The starting design was a 63-residue minibinder with three helices, set against a DUF192 domain-containing protein from Acidobacteriota.

Target sequence: MIPFLLAVVLAGQAATPTCVLPDNTVVSLELAVTDEQKAVGLMFRDVLPPNHGMLFLFDREDYLPFWMKNTLIPLDFIWLDASGTVVDVKASVPPCKLDPCPSYKPSRPARAVLELAAGQAAAHGVKPGVRLTFTAVPGYPVAGEGRR

Starting binder sequence: ESLIRKLIKELFDPEFFYQLFGKFNPNDEDLKKMYKMYLLALKNKGEKPISFEEFLEEYKKAQ

Co-folded model of the target and the binder:
């Protein structure tokens, strides 16, 4: 039995995905890549720290409707294109525990969605047309968006 | 009511399930996906998950 097997597994999880906002604030990201991760999202969370967010990644650009079913804290929804540029923002979306929950859609197709604690988009200058910088996010931004 | 049963009731809400999967009755693959969702929802709660077999029994009880 190799005594360092646990340490190797833990070291493989050391890199944290991040996003840099227009004012150079760094946000630590949880990634939602699988359908199950996206479906759960931030449901049942009691808190989302202001320097933390969840980034939802999709295989193609589409109108990506989002909702707050079983989401206990208010959130900002930020829709992003393949390059990491903000397409649309829905600020301070309220919690929803009572069916039916509204669905929120972007004005144009998006490739990813960033969820932040309510108020963080406005506080850090996140608005349509702004490009965000991502680190340690596999496959995003999409390398082929303008440089084939 | 235990956290497990609360999560199962929320995940198996017929209107939630329909809005997510476009149908009212889960098949076996849907139930496996719902178990993964249950595990994800527990991740930040510090609770030990029940087995898939126990999850299915709780689902049947909630019907």
């Amino acid at each position: 039995m190799i005594p360092f097997l646990l340490a190797v597994v833990l070291a493989g999880q050391a890199a944290t995905p991040t996003c840099v906002l227009p004012d150079n604030t760094v946000v630590s990201l949880e990634l939602a890549v699988t359908d199950e991760q996206k479906a759960v999202g931030l449901m049942f969370r009691d808190v989302l720290p202001p320097n933390h967010g969840m980034l939802f990644l999709f295989d193609r650009e589409d109108y990506l409707p989002f909702w707050m079913k079983n989401t206990l804290i208010p959130l900002d929804f930020i829709w992003l294109d393949a390059s990491g540029t903000v397409v649309d923002v829905k600020a301070s979306v309220p919690p929803c525990k009572l069916d039916p929950c509204p669905s929120y859609k972007p004005s144009r197709p998006a490739r990813a969605v960033l969820e932040l604690a309510a108020g963080q988009a406005a506080a850090h200058g996140v608005k349509p047309g702004v490009r965000l910088t991502f680190t340690a996010v596999p496959g995003y931004p999409v390398a082929g968006e303008g440089r084939r | 009511e235990s956290l497990i049963r609360k999560l199962i009731k929320e995940l198996f809400d017929p209107e939630f399930f329909y809005q997510l999967f476009g149908k009212f009755n889960p098949n076996d693959e849907d139930l496996k996906k719902m178990y993964k969702m249950y595990l994800l929802a527990l991740k930040n709660k510090g609770e030990k998950p029940i087995s898939f077999e126990e999850f299915l029994e709780e689902y049947k009880k909630a019907q």

Every structure and binding effect described here comes from computer prediction rather than experiment.

The binder's first helix laid Leu7 and Glu10 against target Phe44, and Asp13, in the following loop, formed a salt bridge with target Lys69. On the second helix, Phe16 sat against target Met43, Trp67 and Lys69. The third helix ran along the target's short helix at Glu36 to Val40 and reached the loop beyond it. Each round mutated the baseline, the best design so far.

## Round 1

Lys36 to Tyr, Met37 to Ala and Lys45 to Glu together weakened predicted binding. Binder Lys36 and Met37 had rested on target Glu36, with Met37 also reaching Ala39 and Val40. Binder Lys45 had hydrogen-bonded to the target's Phe44 backbone and paired with its Asp46. The variant could not be placed reliably, but reversing that charge and shortening Met37 were both plausible costs.

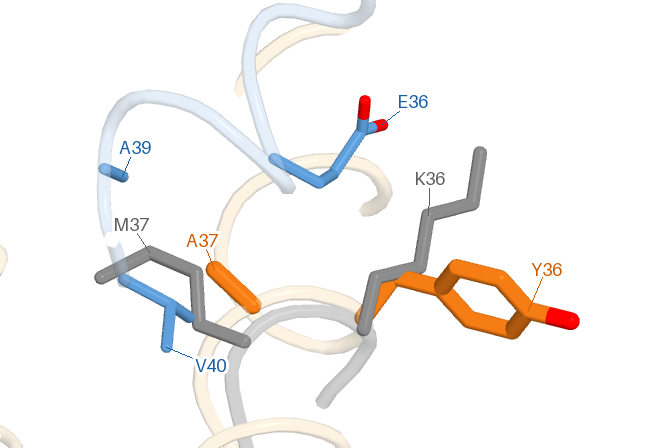
Met37 to Ala and Lys36 to Tyr beside target Glu36, Ala39 and Val40, with old side chains gray, new ones orange and target residues blue. These views use one predicted model apiece and draw its polar contacts as dashes; the discussion ignores those that don't recur across predictions.

## Round 2

With Glu15 to Gln, Phe16 to Thr and Ala41 to Ser, predicted binding was weaker. Binder Glu15 had made no consistent contact, whereas Phe16 had lain against target Met43, Trp67 and Lys69, and Ala41 against target Phe44. No dependable pose emerged. Small polar side chains may have suited these largely nonpolar surfaces poorly.

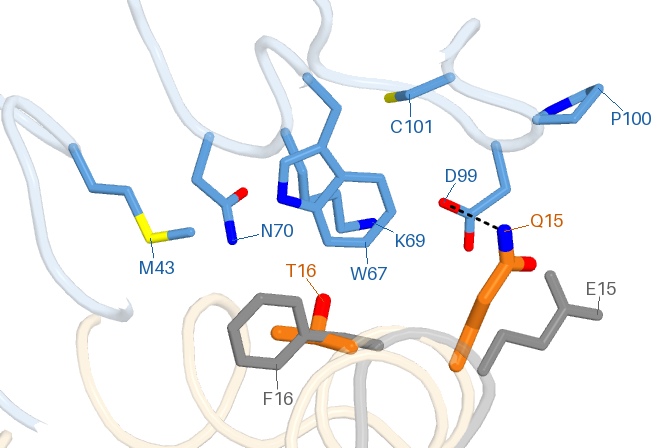
Phe16 to Thr and Glu15 to Gln near target Met43, Trp67, Lys69 and Asp99.

## Round 3

Asp13 to Asn and Leu40 to Gly also gave weaker predicted binding, with an uncertain placement. Asparagine lacks the charge that had paired binder Asp13 with target Lys69. Glycine removed the side chain that had covered target Glu36, Gln37 and Val40, and it tends to destabilize helices. Either could have been responsible.

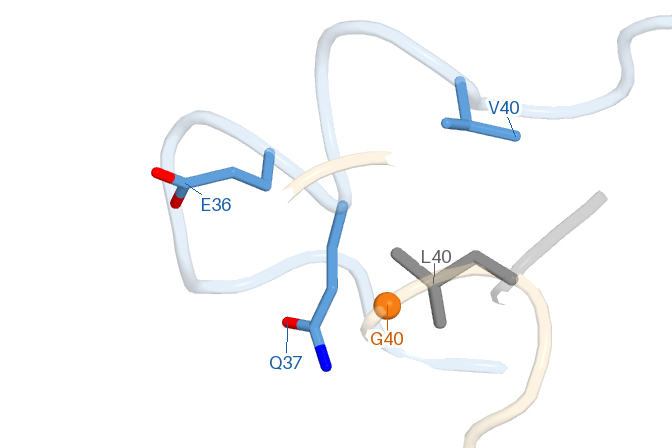
Leu40 to Gly opposite target Glu36, Gln37 and Val40.

## Round 4

Pairing Phe16 to Leu with Lys33 to Glu weakened predicted binding. Leucine kept binder position 16 hydrophobic but offered no flat ring to target Met43 and Trp67. Binder Lys33 had touched target Glu36, so glutamate there may have brought like charges together. The new contacts could not be read with confidence.

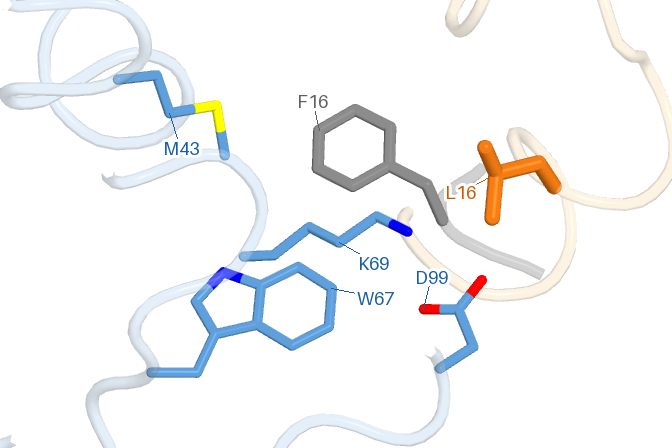
Phe16 to Leu, laid onto the earlier design's pose, with target Met43, Trp67, Lys69 and Asp99.

## Round 5

For Gln19 to Phe with Lys33 to Glu, predicted binding was weaker and the pose unresolved. Binder Gln19 had leaned on target Trp67, a seemingly reasonable partner for a ring. Repulsion between the new Glu33 and target Glu36 would fit both this round and the previous one, though that mutation was never tried alone.

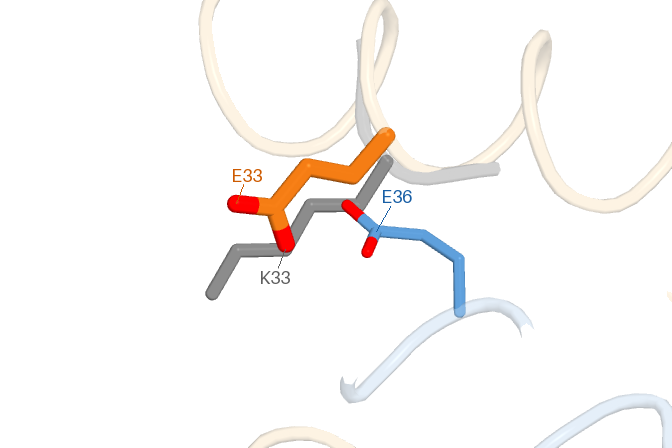
Lys33 to Glu next to target Glu36.

## Round 6

Met37 to Ile and Leu40 to Val strengthened predicted binding, and both entered the baseline. On the binder's third helix, Ile37 kept target Glu36 and Ala39 but lost Val40, while the new valine kept target Glu36 and Val40 but lost Gln37. Elsewhere, binder Asn44 gained hydrogen bonds to the backbone of target Gly41 and Met43. Binder Glu10 lost its hydrogen bond to target Asn70, and binder Lys33 left target Glu36. The more compact side chains may have let the helix settle with Asn44 against the target loop.

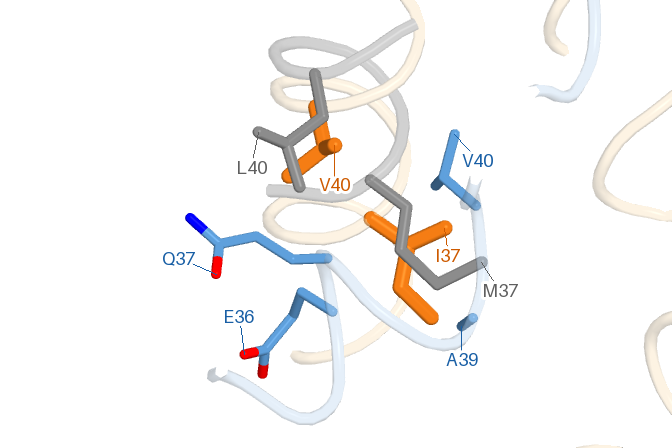
Leu40 to Val and Met37 to Ile facing target Glu36, Gln37, Ala39 and Val40.

## Round 7

Combining Glu15 to Lys, Gln19 to Phe and Asn44 to Glu made predicted binding much weaker. In the new baseline, binder Asn44 had hydrogen-bonded to target Gly41, Met43 and Arg45, and glutamate cannot donate such bonds as an amide does. Binder Glu15 had lain against target Asp99, and Gln19 against target Trp67. Any relief of repulsion from Asp99 did not rescue the variant, which had no reliable pose.

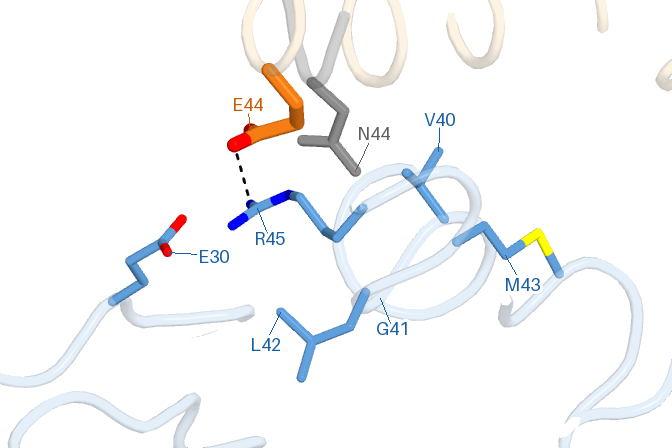
Asn44 to Glu beside target Gly41, Leu42, Met43 and Arg45.

## Round 8

Glu15 to Val, on its own, weakened predicted binding and left the pose in doubt. It removed a negative charge near target Asp99, so the old contacts did not readily explain the result. Target Lys69 was also nearby and may have favored glutamate, and valine is a poorer helix former.

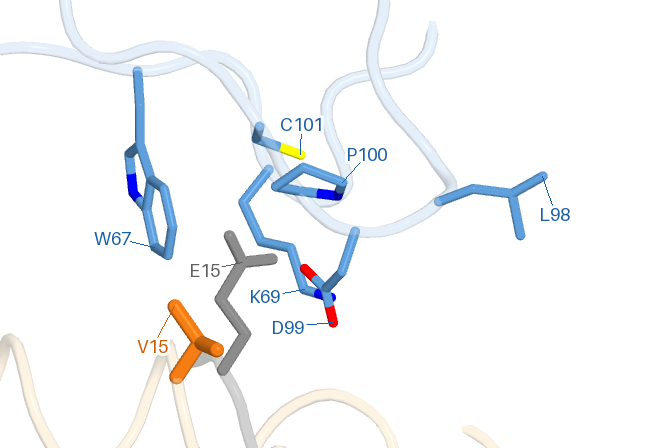
Glu15 to Val near target Trp67, Lys69 and the Leu98 to Cys101 loop.

## Round 9

The single mutation Asn44 to Trp gave weaker predicted binding. The binder's small amide had met the target backbone at Gly41 and Met43 and the neighboring Arg45. A bulky indole probably could not reproduce those hydrogen bonds, although no trustworthy pose was available to show it.

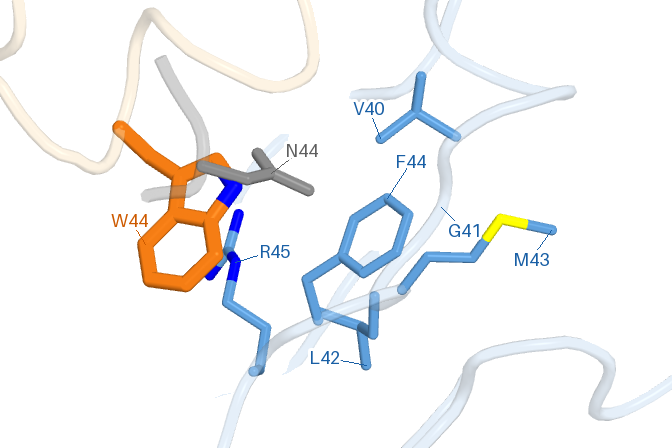
Asn44 to Trp against the target stretch from Val40 to Arg45.

## Round 10

Glu10 to Ile, Phe16 to Val and Leu20 to Ile left predicted binding far weaker. Binder Glu10 had only grazed target Phe44 and Asn70, as had Leu20 target Ala39. Phe16 had been more fully engaged, making its lost ring the leading suspect. Three β-branched residues could also have strained the helices, and the model settled on no clear arrangement.

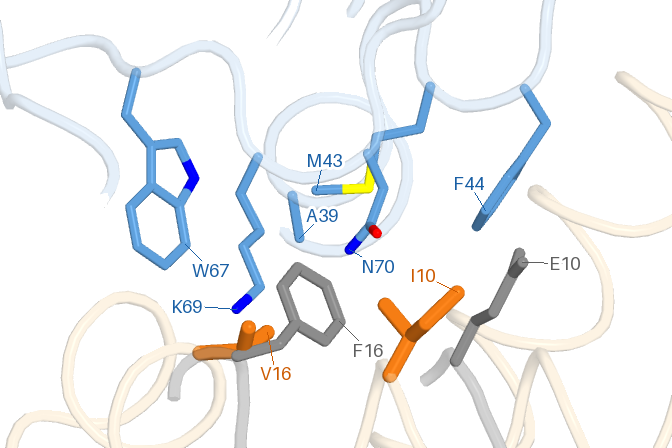
Phe16 to Val and Glu10 to Ile with target Met43, Phe44, Trp67, Lys69 and Asn70.

## Round 11

After Ile37 to Phe and Asn44 to Ser, predicted binding was much weaker, with no convincing placement. A ring at binder position 37 may have crowded target Glu36 and Ala39, where isoleucine had fitted. Serine is polar but perhaps too short to make the bonds asparagine had made with the target loop.

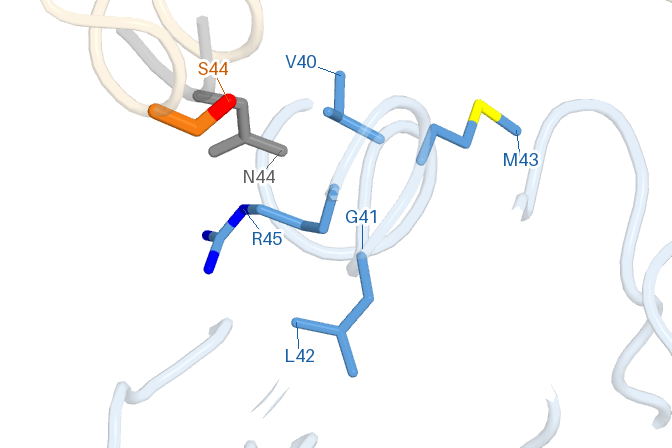
Asn44 to Ser near target Gly41, Met43 and Arg45.

## Round 12

Asp13 to Glu with Val40 to Ser greatly weakened predicted binding. Glutamate kept the binder's charge, but its extra length may have upset the position beside target Lys69 and the like-charged Asp99. Serine gave up the nonpolar surface that binder Val40 had pressed against target Glu36 and Val40. The pose was too uncertain to separate these effects.

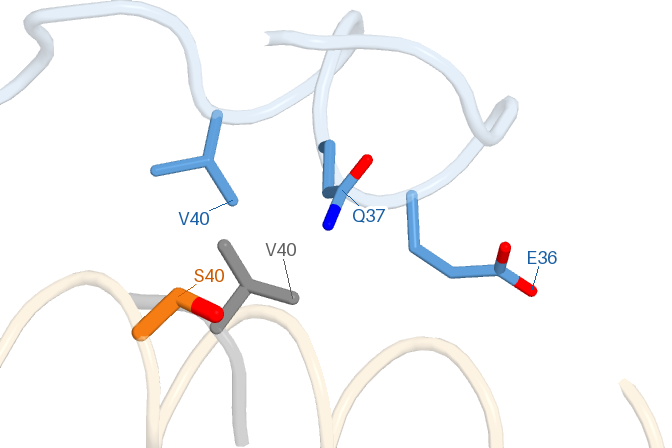
Val40 to Ser opposite target Glu36, Gln37 and Val40.

## Round 13

Leu7 to Gly, Phe16 to Trp and Lys45 to Tyr produced far weaker predicted binding and no dependable pose. Binder Leu7 and Lys45 had both touched target Phe44, so two of that ring's partners changed at once. Tryptophan may have been too large beside target Met43 and Trp67, but this combination could not establish that.

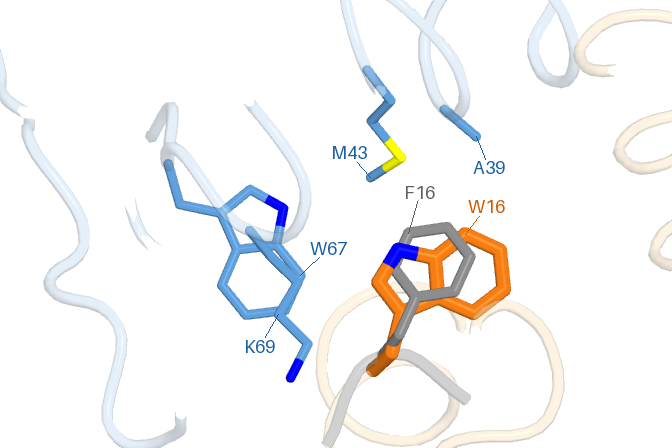
Phe16 to Trp among target Ala39, Met43, Trp67 and Lys69.

## Round 14

Phe16 to Tyr made predicted binding much stronger and was carried into the baseline. The ring kept its contacts with target Met43, Trp67 and Lys69, and the residue gained a hydrogen bond to the backbone of target Ala39, presumably through its hydroxyl. Binder Glu10 also gained a backbone hydrogen bond to target Asn70. As the only mutation, tyrosine accounted for the gain, probably by adding a polar anchor while preserving the packing.

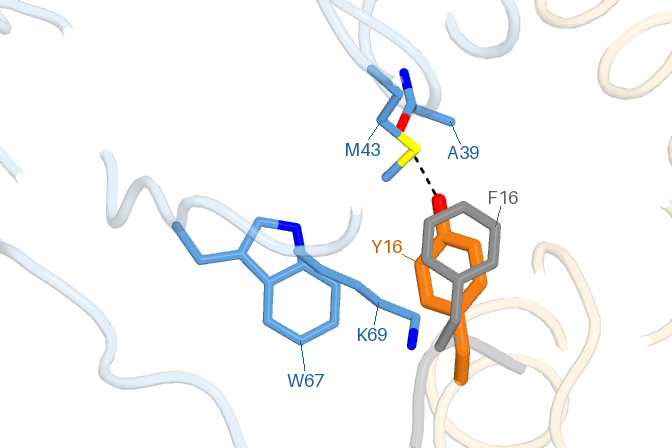
Phe16 to Tyr with target Ala39, Met43, Trp67 and Lys69.

## Round 15

Leu3 to Ile left predicted binding essentially unchanged, and the baseline kept leucine. Neither side chain, near the start of the binder's first helix, made lasting contact with the target, consistent with the neutral result.

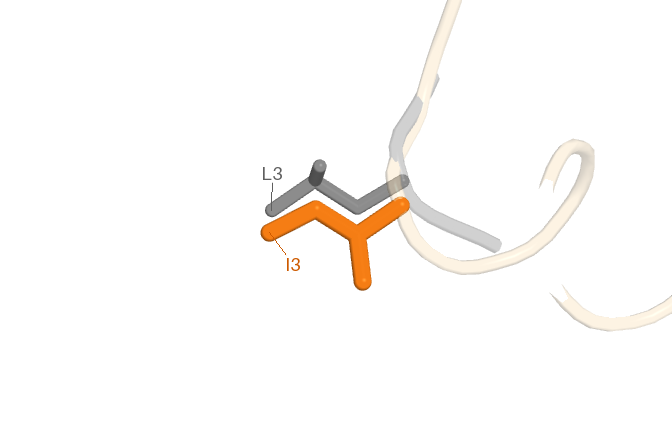
Leu3 to Ile, with no target residue close enough to be drawn.

## Round 16

Tyr16 to Phe, Leu31 to Tyr and Tyr38 to Phe together made predicted binding much stronger, and all three were kept. Binder Phe16 gave up the hydrogen bond to target Ala39 and the contact with Lys69, but nestled against Ala39, Met43 and Trp67. Binder Glu10 and Leu11 gained packing on target Phe44, and binder Glu15 on target Trp67.

Positions 31 and 38 on the third helix had no consistent target contact before or after, so they may have acted by adjusting the binder's own fold. No mutation could be credited alone, and phenylalanine was not shown to beat tyrosine. The hydroxyl was evidently dispensable in this setting.

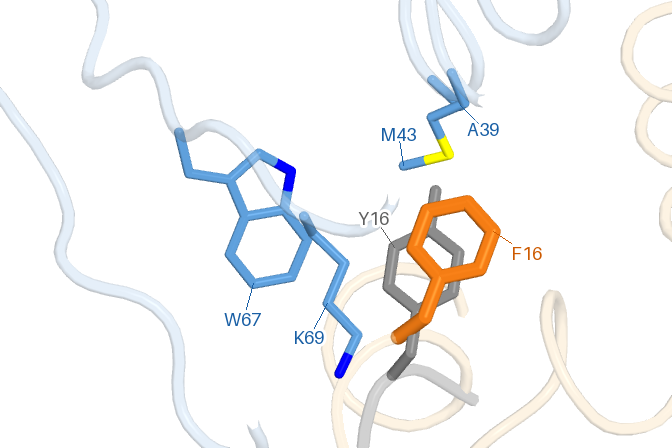
Tyr16 to Phe with target Ala39, Met43, Trp67 and Lys69.

## The final design

The design from round 16 was the best overall, with a confidently modelled interface and far stronger predicted binding than the start. It differed from the start by Leu31 to Tyr, Met37 to Ile, Tyr38 to Phe and Leu40 to Val.

Final binder sequence: ESLIRKLIKELFDPEFFYQLFGKFNPNDEDYKKMYKIFLVALKNKGEKPISFEEFLEEYKKAQ

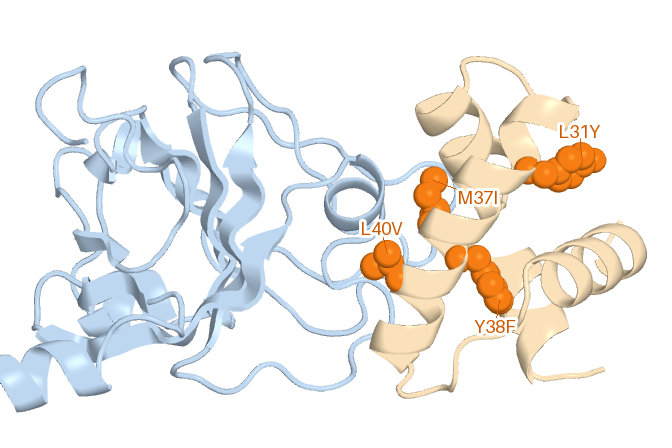
The whole final complex, with the target pale blue, the binder pale orange and side chains that differ from the start as orange spheres.

## What this target wants from a binder

The predictions favored phenylalanine or tyrosine at binder position 16, against target Ala39, Met43 and Trp67. They favored compact hydrophobic residues at 37 and 40 facing the target's short helix, and asparagine at 44 to bond with the backbone of target Gly41 and Met43. Target Phe44 was covered by binder Leu7, Glu10, Leu11, Ala41 and Lys45. Binder Asp13 and Glu15 both paired with target Lys69 in the final model, despite nearby Asp99, and binder Glu10 paired with target Lys97.

The clearest changes to avoid, each tested alone, were valine at binder position 15 and tryptophan at 44. On the less direct evidence of combined mutations, the predictions also disfavored threonine, leucine, valine or tryptophan at 16, alanine or phenylalanine at 37, glycine or serine at 40, glutamate at 33 or 45, and replacing Asp13.